# Nanobody design against a DUF732 domain-containing protein

The target is a DUF732 domain-containing protein from Actinomycetes.

Target sequence: MLKFSAAFAGLALAATCFSPSAFAGESEYLARLDKAQVSHMSARDALSWGYLVCDKLRAGDSVPEVLTVLEDAGGFRRRHAGVIIGAAAYELCPDQYQNVMDWAHEQTHL

Starting nanobody, numbered sequentially along the chain: QVQLQESGGGLVQPGGSLRLSCAASGTISSINVMGWYRQAPGKERELVASILNDVSTNYAESVEGRFTISRDNVKNTLYLQMNSLKPEDTAMYYCRDFFYNSWGQGTQVTVSS

This is the structural model for those sequences.
């Protein structure tokens, strides 16, 4: 005959937070900028730069064109402009990430 | 895709003020970066000021504290308030939309006694 010990189901109600992917990506984008010590700016301004990157890449602009806009209009040093582009492509507009990586890989052979 | 038209240039004495306007029409990006450049005779065009949407600004050191860039998102008009003008500010001033890489035709500012 089968025997079962009493199973104790201590069901902790896990508070599952389902964030929209765009909002989750915003926190990670900002964290990447902070880790790289990109310029003192508000979260709102940092996100506006990231979404500008996404809009320009989706419109078909090249990575060098986007770099130049960040340097000229944003006053970012090239390294920081590159961080913004990479972080935006990875966290805010993942549909553009391969485009950015393909460009980056090509720079090692030019 | 965007059409830009500058206005408000003119002749002014040292210490005077001018306000430049740049009306944008046609296709306008939802996140907008615009700026003012200037070019003196025989010199390269240089950035004077830029603005992200209507809040986040950047200024050349030579104009900081004297010039104020602003944008009216309803009118799609960019402004440059120029105070304490110096002869060195004499140049053709150009409006630029960084999203479309579009330029206006320019407006002349002349500061002389």
């Amino acid at each position: 005959m089968l025997k079962f010990s009493a199973a104790f189901a201590g069901l902790a109600l896990a508070a599952t937070c389902f964030s929209p992917s765009a909002f989750a990506g915003e926190s990670e984008y900002l964290a990447r900028l902070d880790k790289a010590q990109v310029s003192h700016m508000s979260a709102r301004d940092a996100l506006s730069w990231g979404y500008l990157v996404c809009d320009k890449l989706r419109a078909g602009d090249s990575v060098p064109e986007v770099l130049t806009v960040l340097e000229d209009a944003g006053g970012f040093r090239r390294r920081h402009a590159g961080v913004i582009i990479g972080a935006a492509a990875y966290e805010l507009c993942p549909d553009q990430y391969q485009n950015v990586m393909d460009w980056a890989h090509e720079q090692t052979h030019l | 895709q965007v059409q830009l038209q500058e206005s408000g240039g003119g002749l002014v004495q040292p210490g005077g003020s001018l306000r430049l306007s740049c009306a944008a029409s046609g296709t306008i990006s939802s996140i907008n970066v615009m700026g003012w450049y200037r070019q003196a005779p025989g010199k390269e065009r240089e950035l004077v000021a830029s603005i992200l949407n209507d809040v986040s600004t950047n200024y050349a050191e030579s104009v900081e504290g004297r010039f104020t860039i602003s944008r009216d998102n309803v009118k799609n008009t960019l402004y440059l308030q120029m105070n304490s003008l110096k002869p060195e500010d004499t140049a053709m001033y150009y409006c630029r939309d960084f999203f479309y890489n579009s330029w206006g035709q320019g407006t002349q500012v002349t500061v002389s006694s």

All structures and binding effects described here are plausible but computed, and none has been measured.

## Trial 1: S50I

The replacement S50I leaves predicted binding about the same. The binder's Ser50, in CDR2, lies against target Ala73 and hydrogen bonds to its backbone. Isoleucine keeps the contact but has no hydroxyl for the bond, and the binder's Phe98 also loses its contacts with target Lys56 and Val69. Added nonpolar contact, including that of binder Leu52 with target Asp45, may offset these losses. The starting design remains the parent sequence.

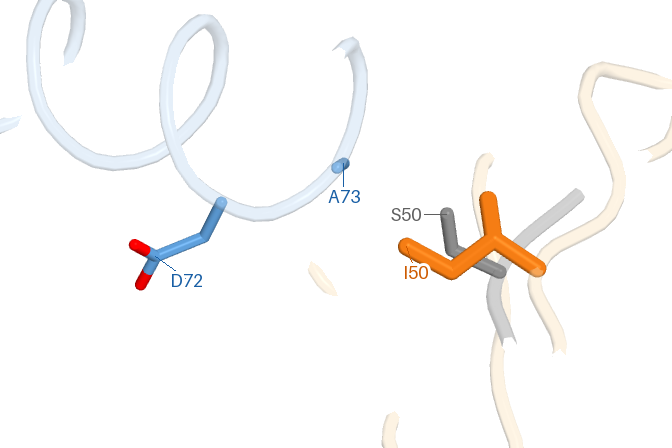
S50I beside target Asp72 and Ala73, with the old side chain gray, the new one orange and target residues blue. Here and below, any dashes link polar atoms that lie close in one sampled model; only those that persist from model to model count as bonds in the text.

## Trial 2: V55L and F98I

With V55L and F98I, the design comes out far behind in the prediction. The binder's Val55 only grazes target Arg44, whereas its Phe98, in CDR3, covers target Val69, Asp72 and Ala73 and makes a backbone hydrogen bond to target Lys56. The variant cannot be placed reliably. Losing the broad aromatic ring seems the likelier cause, but the replacements are not tested separately. Neither is kept.

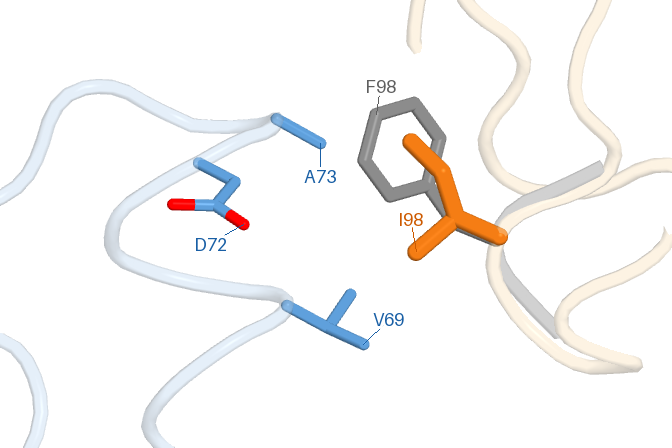
F98I laid onto the parent's pose, with target Val69, Asp72 and Ala73.

## Trial 3: I31F and L52E

Combining I31F and L52E makes predicted binding much weaker. In the parent sequence, Ile31 of CDR1 rests against target Tyr51 and Leu52, while the binder's own Leu52 meets target Ser48 and Trp49. The variant has no dependable binding geometry. Phenylalanine may be too bulky, and glutamate would bring a negative charge to a largely nonpolar spot near target Asp45. Both are dropped.

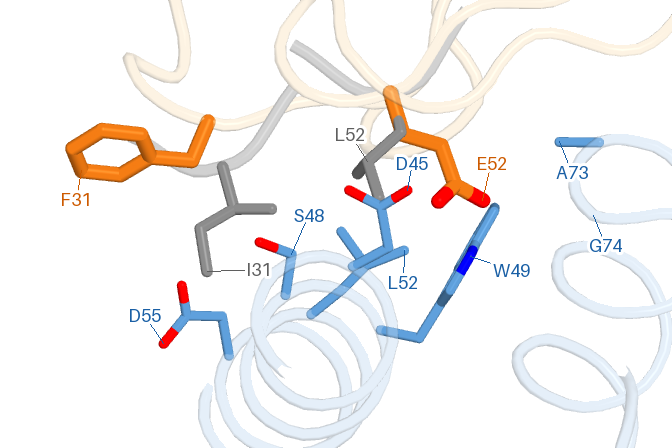
L52E and I31F laid onto the parent's pose, with target Asp45, Ser48, Trp49, Leu52 and Asp55.

## Trial 4: N53S and F98H

The variant carrying N53S and F98H scores below the parent sequence. Binder Asn53 brushes target Ser48, and serine makes no lasting contact. His98 keeps the backbone bond to target Lys56 and still meets target Val69 and Ala73, but no longer Asp72. Binder Val33 and Asn58 gain contacts with target Ala73, while binder Ile31 leaves target Tyr51 and binder Ser56 loses its hydrogen bond to target Asp45. The smaller, more polar ring may seat the binder less well, though either replacement could be responsible. The parent stands.

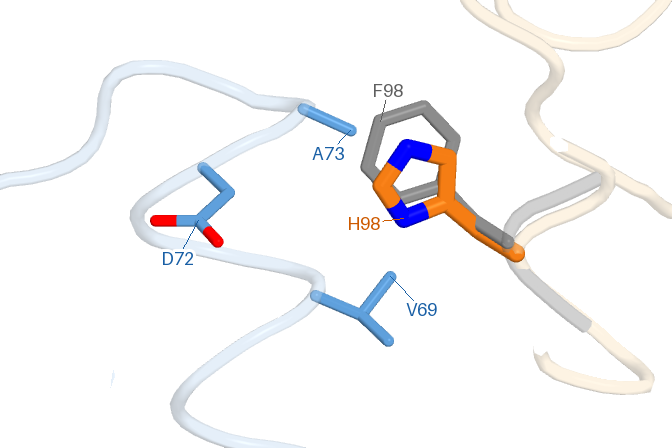
F98H with target Val69, Asp72 and Ala73.

## Trial 5: L52P and V55P

For L52P together with V55P, the predicted effect is strongly negative. No reliable complex emerges. Proline restricts the backbone and lacks an amide hydrogen, so two of them could distort CDR2, besides removing the leucine that lies against target Ser48 and Trp49. Neither is carried forward.

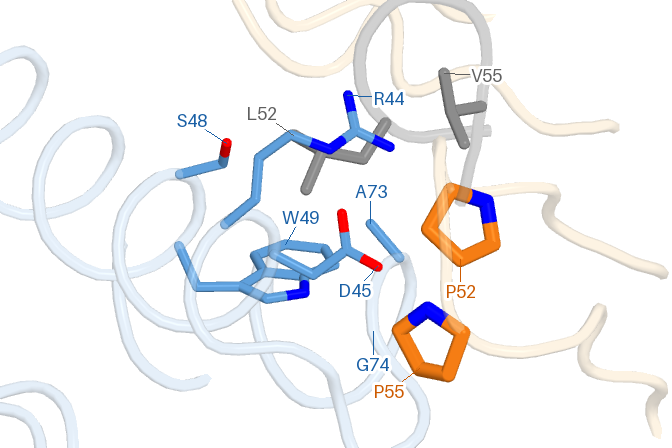
L52P and V55P with target Arg44, Asp45, Ser48 and Trp49.

## Trial 6: F98L and F99Y

F98L and F99Y put the design behind in the prediction. Both CDR3 positions keep their backbone bonds to target Lys56. Leu98 still meets target Val69 and Ala73 but misses Asp72. Tyr99 adds a hydrogen bond to target Asp55, yet loses the packing that Phe99 has against target Lys56. The new bond apparently does not repay the reduced packing, and the pair is discarded.

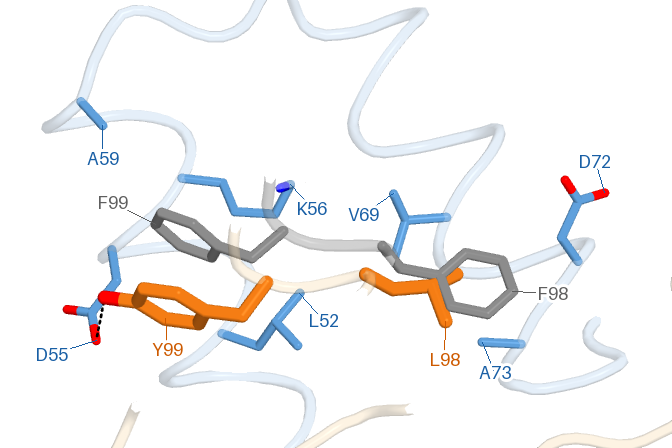
F99Y and F98L with target Asp55, Lys56, Val69, Asp72 and Ala73.

## Trial 7: N53L

Predicted binding is weaker with N53L. Like serine earlier, leucine loses the asparagine's light contact with target Ser48, although binder Val33 now reaches target Ala73. So small a change in contacts explains little. Asparagine may support the CDR2 turn or suit the polar surface nearby, and it stays.

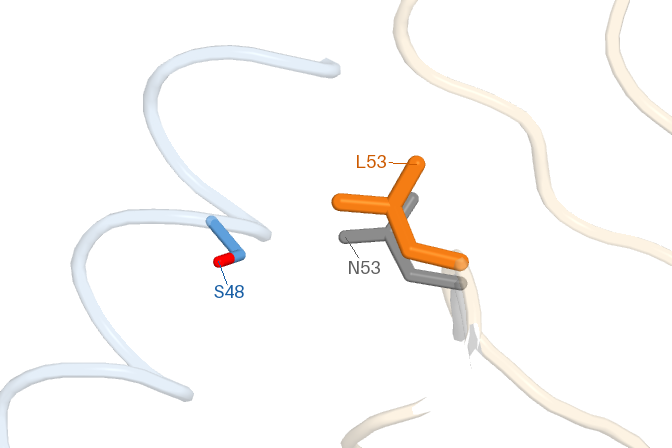
N53L beside target Ser48.

## Trial 8: I31V and D54V

With I31V and D54V, the design comes out ahead in the prediction. Val31 retains the contacts with target Tyr51 and Leu52 and adds target Ser48, while the binder's Ser30 gains a hydrogen bond to target Asp55. Binder position 54 has no persistent contact before or after. The shorter valine may let CDR1 settle closer, and removing an aspartate may ease repulsion from the target's acidic residues, but the credit cannot be divided. This variant becomes the parent sequence.

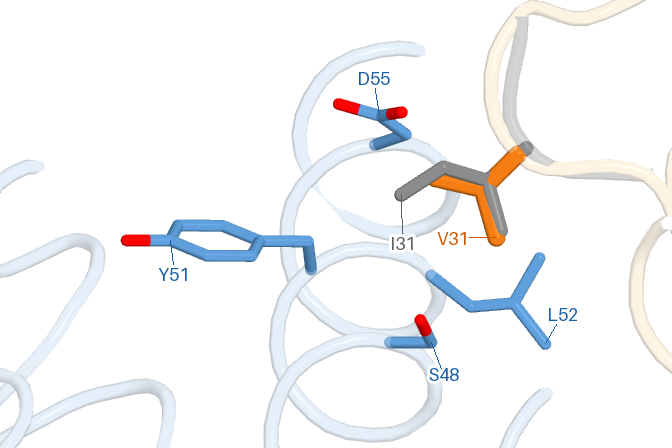
I31V with target Ser48, Tyr51, Leu52 and Asp55.

## Trial 9: L52K

L52K scores far below the parent sequence. The binder's leucine lies against target Asp45, Ser48 and Trp49. Lysine forms a salt bridge with the first, hydrogen bonds to the second and still touches the third. However, CDR1 loses contacts with target Tyr51, Leu52 and Asp55, as framework residues Tyr37 and Leu47 of the binder meet target Asp72. The binder seems to shift at the expense of its CDR1 fit, so leucine is retained.

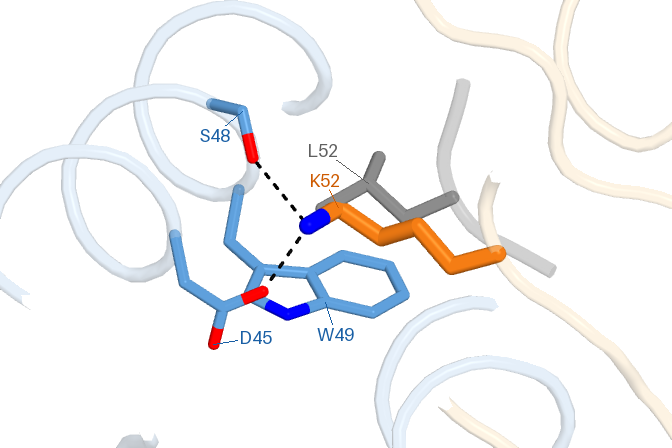
L52K with target Asp45, Ser48 and Trp49.

## Trial 10: S30R

S30R makes predicted binding stronger. Serine at this CDR1 position offers a hydrogen bond to target Asp55. Arginine turns that into a salt bridge and also lies against target Tyr51. Its long side chain and flat, charged tip probably suit an acid with an aromatic neighbor. Arg30 joins the parent sequence.

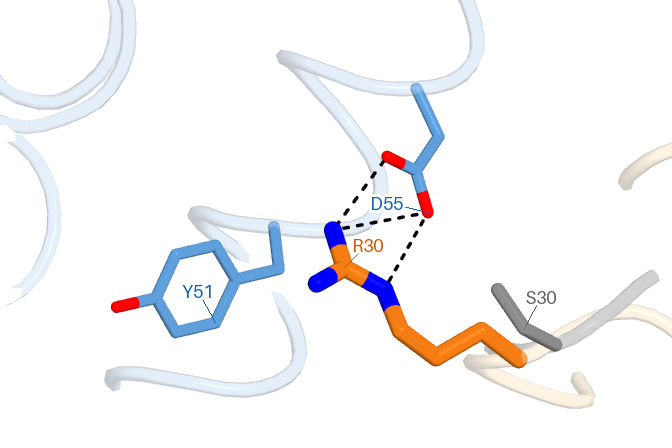
S30R with target Tyr51 and Asp55.

## Trial 11: N58Y and F98D

The predicted effect of N58Y with F98D is negative and large. Binder Asn58 skims target Asp72 through Gly75, whereas tyrosine touches and hydrogen bonds to target Trp49. Asp98 keeps the backbone bond to target Lys56 and the contact with target Val69, but loses target Ala73. A carboxylate on this nonpolar patch, close to target Asp72, plausibly outweighs anything the tyrosine adds. Neither is adopted.

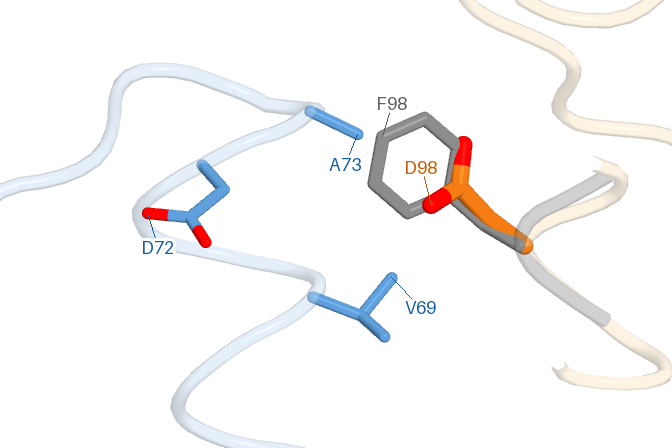
F98D with target Val69, Asp72 and Ala73.

## Trial 12: R30K and S50Y

Together, R30K and S50Y come out far behind in the prediction, with no trustworthy placement on the target. Lysine could in principle still pair with target Asp55. Tyrosine is much larger than the serine or isoleucine tolerated beside target Ala73, so crowding is a reasonable but unproven explanation. The parent sequence is unchanged.

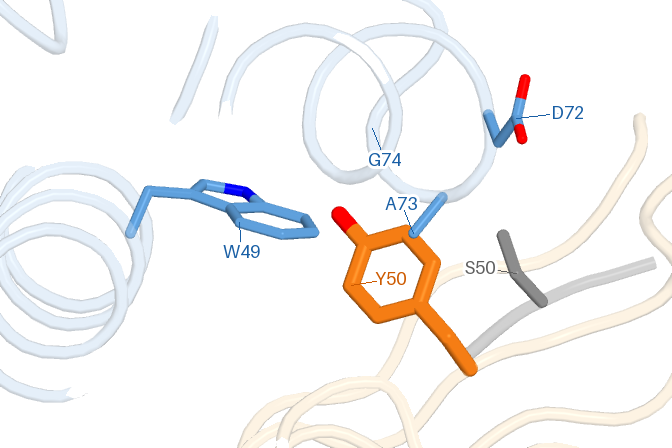
S50Y with target Trp49, Asp72, Ala73 and Gly74.

## Trial 13: V33T and F98Y

When V33T accompanies F98Y, predicted binding is far weaker. Binder Val33 normally sits against target Trp49 and Leu52, and binder Phe98 against target Val69 and Ala73. The variant's position is uncertain, so its contacts cannot be compared. Each replacement brings a hydroxyl to a hydrophobic contact, where it may lose water without finding a partner. Both are set aside.

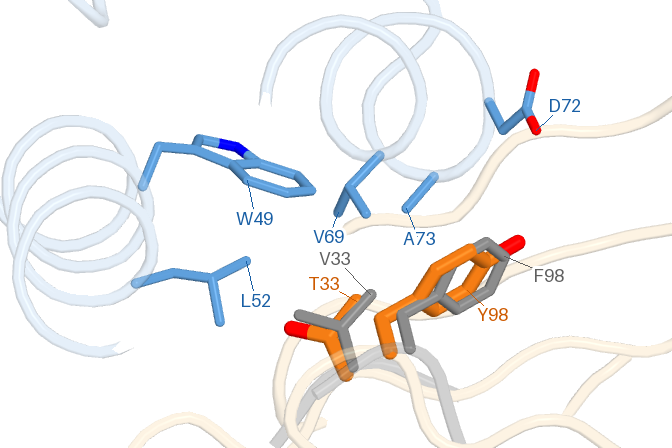
F98Y and V33T with target Trp49, Leu52, Val69, Asp72 and Ala73.

## Trial 14: R30I

R30I scores far below the parent sequence, and the complex is no longer modelled with confidence. Isoleucine cannot form the arginine's salt bridge with target Asp55, or even the earlier serine's hydrogen bond. This suggests that the position needs a polar partner for that acid. Arginine stays.

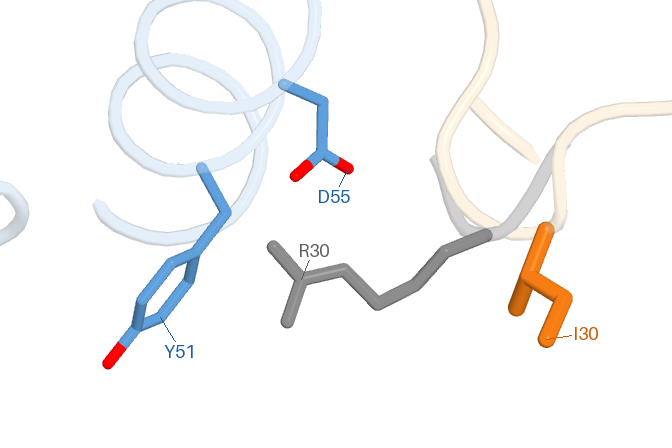
R30I with target Tyr51 and Asp55.

## Trial 15: S50T and F99I

S50T and F99I have a strongly negative predicted effect. Thr50 reproduces the serine's interactions with target Ala73. Ile99 keeps the backbone bond to target Lys56, but its side chain meets target Leu52 instead of lying along target Asp55 and Lys56. The visible change points to the missing ring, although threonine's share is unknown. The parent sequence is kept.

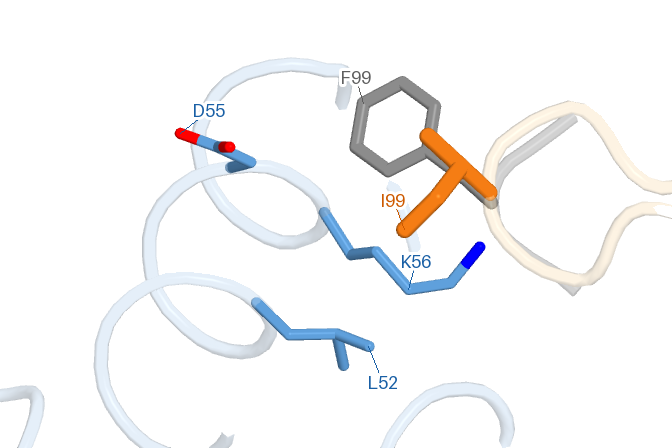
F99I with target Leu52, Asp55 and Lys56.

## Trial 16: L52K and F99L

Pairing L52K with F99L leaves the design far behind in the prediction. Lys52 again bonds to target Asp45 and Ser48, CDR1 again loses contact with target Tyr51 and Leu52, and the binder gains hydrogen bonds to target Asp72. Leu99 behaves like isoleucine, trading packing against target Asp55 and Lys56 for target Leu52. Since L52K alone carries a large penalty, the cost of F99L is unclear. Neither is retained.

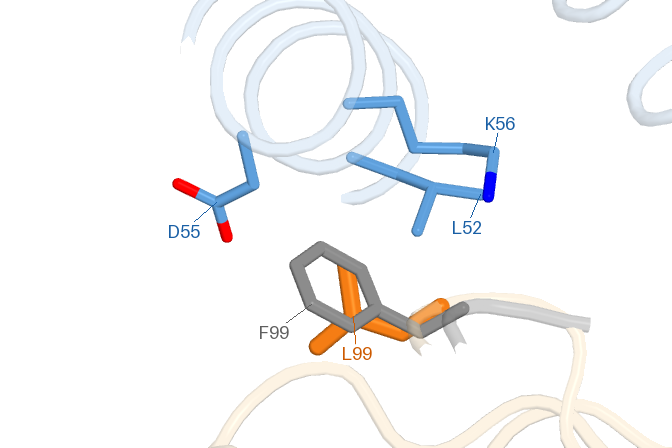
F99L with target Leu52, Asp55 and Lys56.

## Trial 17: F98P

With F98P alone, predicted binding is much weaker. Proline retains the backbone bond to target Lys56 and touches target Val69 and Ala73, so the contacts do not explain the drop. Its small ring probably covers less surface and may strain CDR3. Phenylalanine remains.

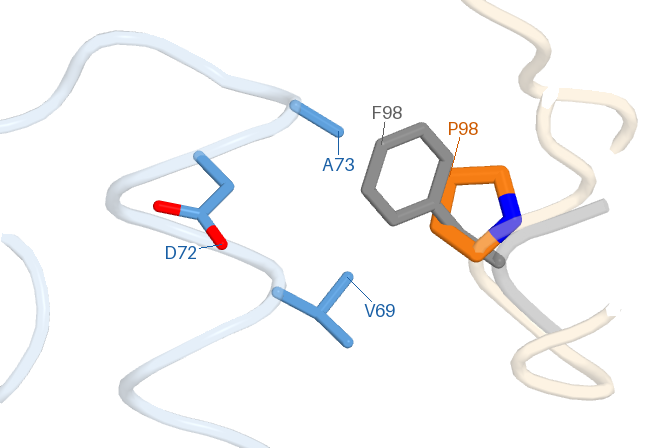
F98P with target Val69, Asp72 and Ala73.

## Trial 18: V55D and N58R

The combination of V55D and N58R scores above the parent sequence. Binder Val55 has no stable contact, whereas aspartate forms a salt bridge with target Arg44, despite lying near the like charge of target Asp45. The binder's new Arg58 rests against target Gly74, where asparagine made only glancing contact. Either gain at the edge of the interface could account for the result, and both replacements enter the parent sequence.

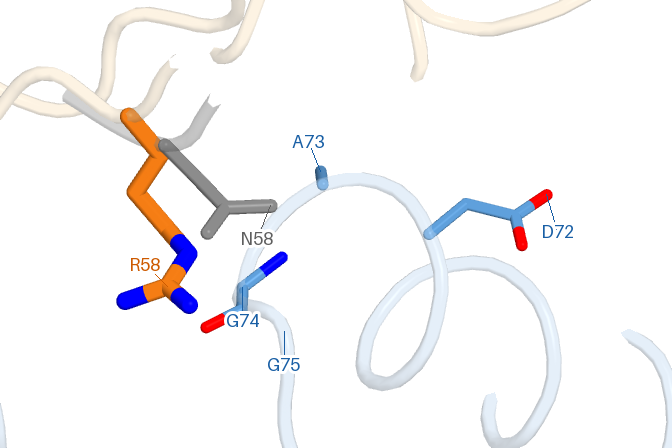
N58R with target Asp72, Ala73, Gly74 and Gly75.

## Trial 19: V31A and V33I

V31A with V33I comes out far behind in the prediction. Ile33 meets target Trp49 and Leu52 as valine does. Ala31 loses the contacts with target Ser48, Tyr51 and Leu52, and binder Arg30 also leaves target Tyr51. Repulsion between binder Asp55 and target Asp45 eases, evidently without compensating. Alanine is probably too short, though the extra bulk at position 33 may contribute. Both are dropped.

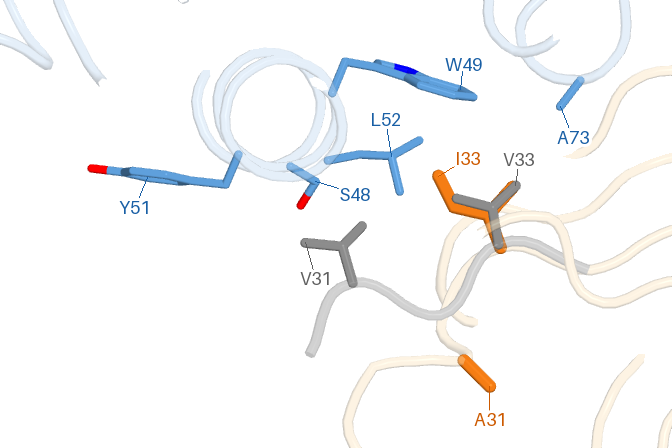
V33I and V31A with target Ser48, Trp49, Tyr51, Leu52 and Ala73.

## Final design

The best design comes from trial 18 and carries S30R, I31V, D54V, V55D and N58R. It scores far above the starting nanobody, and its interface is predicted with confidence.

Final sequence: QVQLQESGGGLVQPGGSLRLSCAASGTISRVNVMGWYRQAPGKERELVASILNVDSTRYAESVEGRFTISRDNVKNTLYLQMNSLKPEDTAMYYCRDFFYNSWGQGTQVTVSS

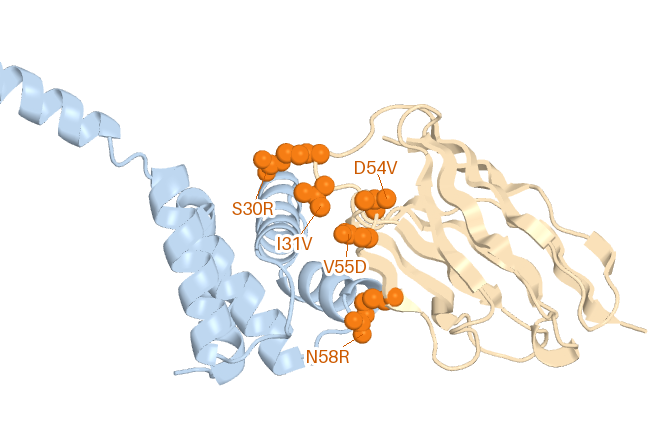
The whole final complex, with the target pale blue, the binder pale orange and side chains that differ from the start as orange spheres.

## What this target wants from a binder

The predictions favor a hydrophobic center fitted to the target's helices. Binder Val31, Val33 and Leu52 supply medium-sized aliphatic side chains for the surface formed by target Ser48, Trp49, Tyr51 and Leu52. Binder Phe98 covers target Val69 and Ala73, binder Phe99 lies along target Leu52, Asp55 and Lys56, and both bond to that lysine through their backbones. Every variant that replaces either phenylalanine falls behind, though only F98P is tested alone.

Around this center, the predictions favor complementary polar groups. Binder Arg30 pairs with target Asp55, and its benefit holds in isolation despite the like charge of target Arg58 nearby. Binder Asp55 pairs with target Arg44, and binder Arg96, which is never varied, with target Asp72. In the final model, binder Asn53 hydrogen bonds to target Asp45 and Ser48, binder Ser56 bonds to target Asp45, and binder Arg58 rests against target Gly74. Binder position 50 accepts serine or isoleucine beside target Ala73.

The clearest things to avoid in the binder are isoleucine at 30, lysine at 52, leucine at 53 and proline at 98. Paired replacements also caution against a much smaller or larger residue at 31, a bulky ring at 50, prolines in CDR2 and polar groups at 33 or 98. A new salt bridge or hydrogen bond is not expected to help if it costs packing in the center.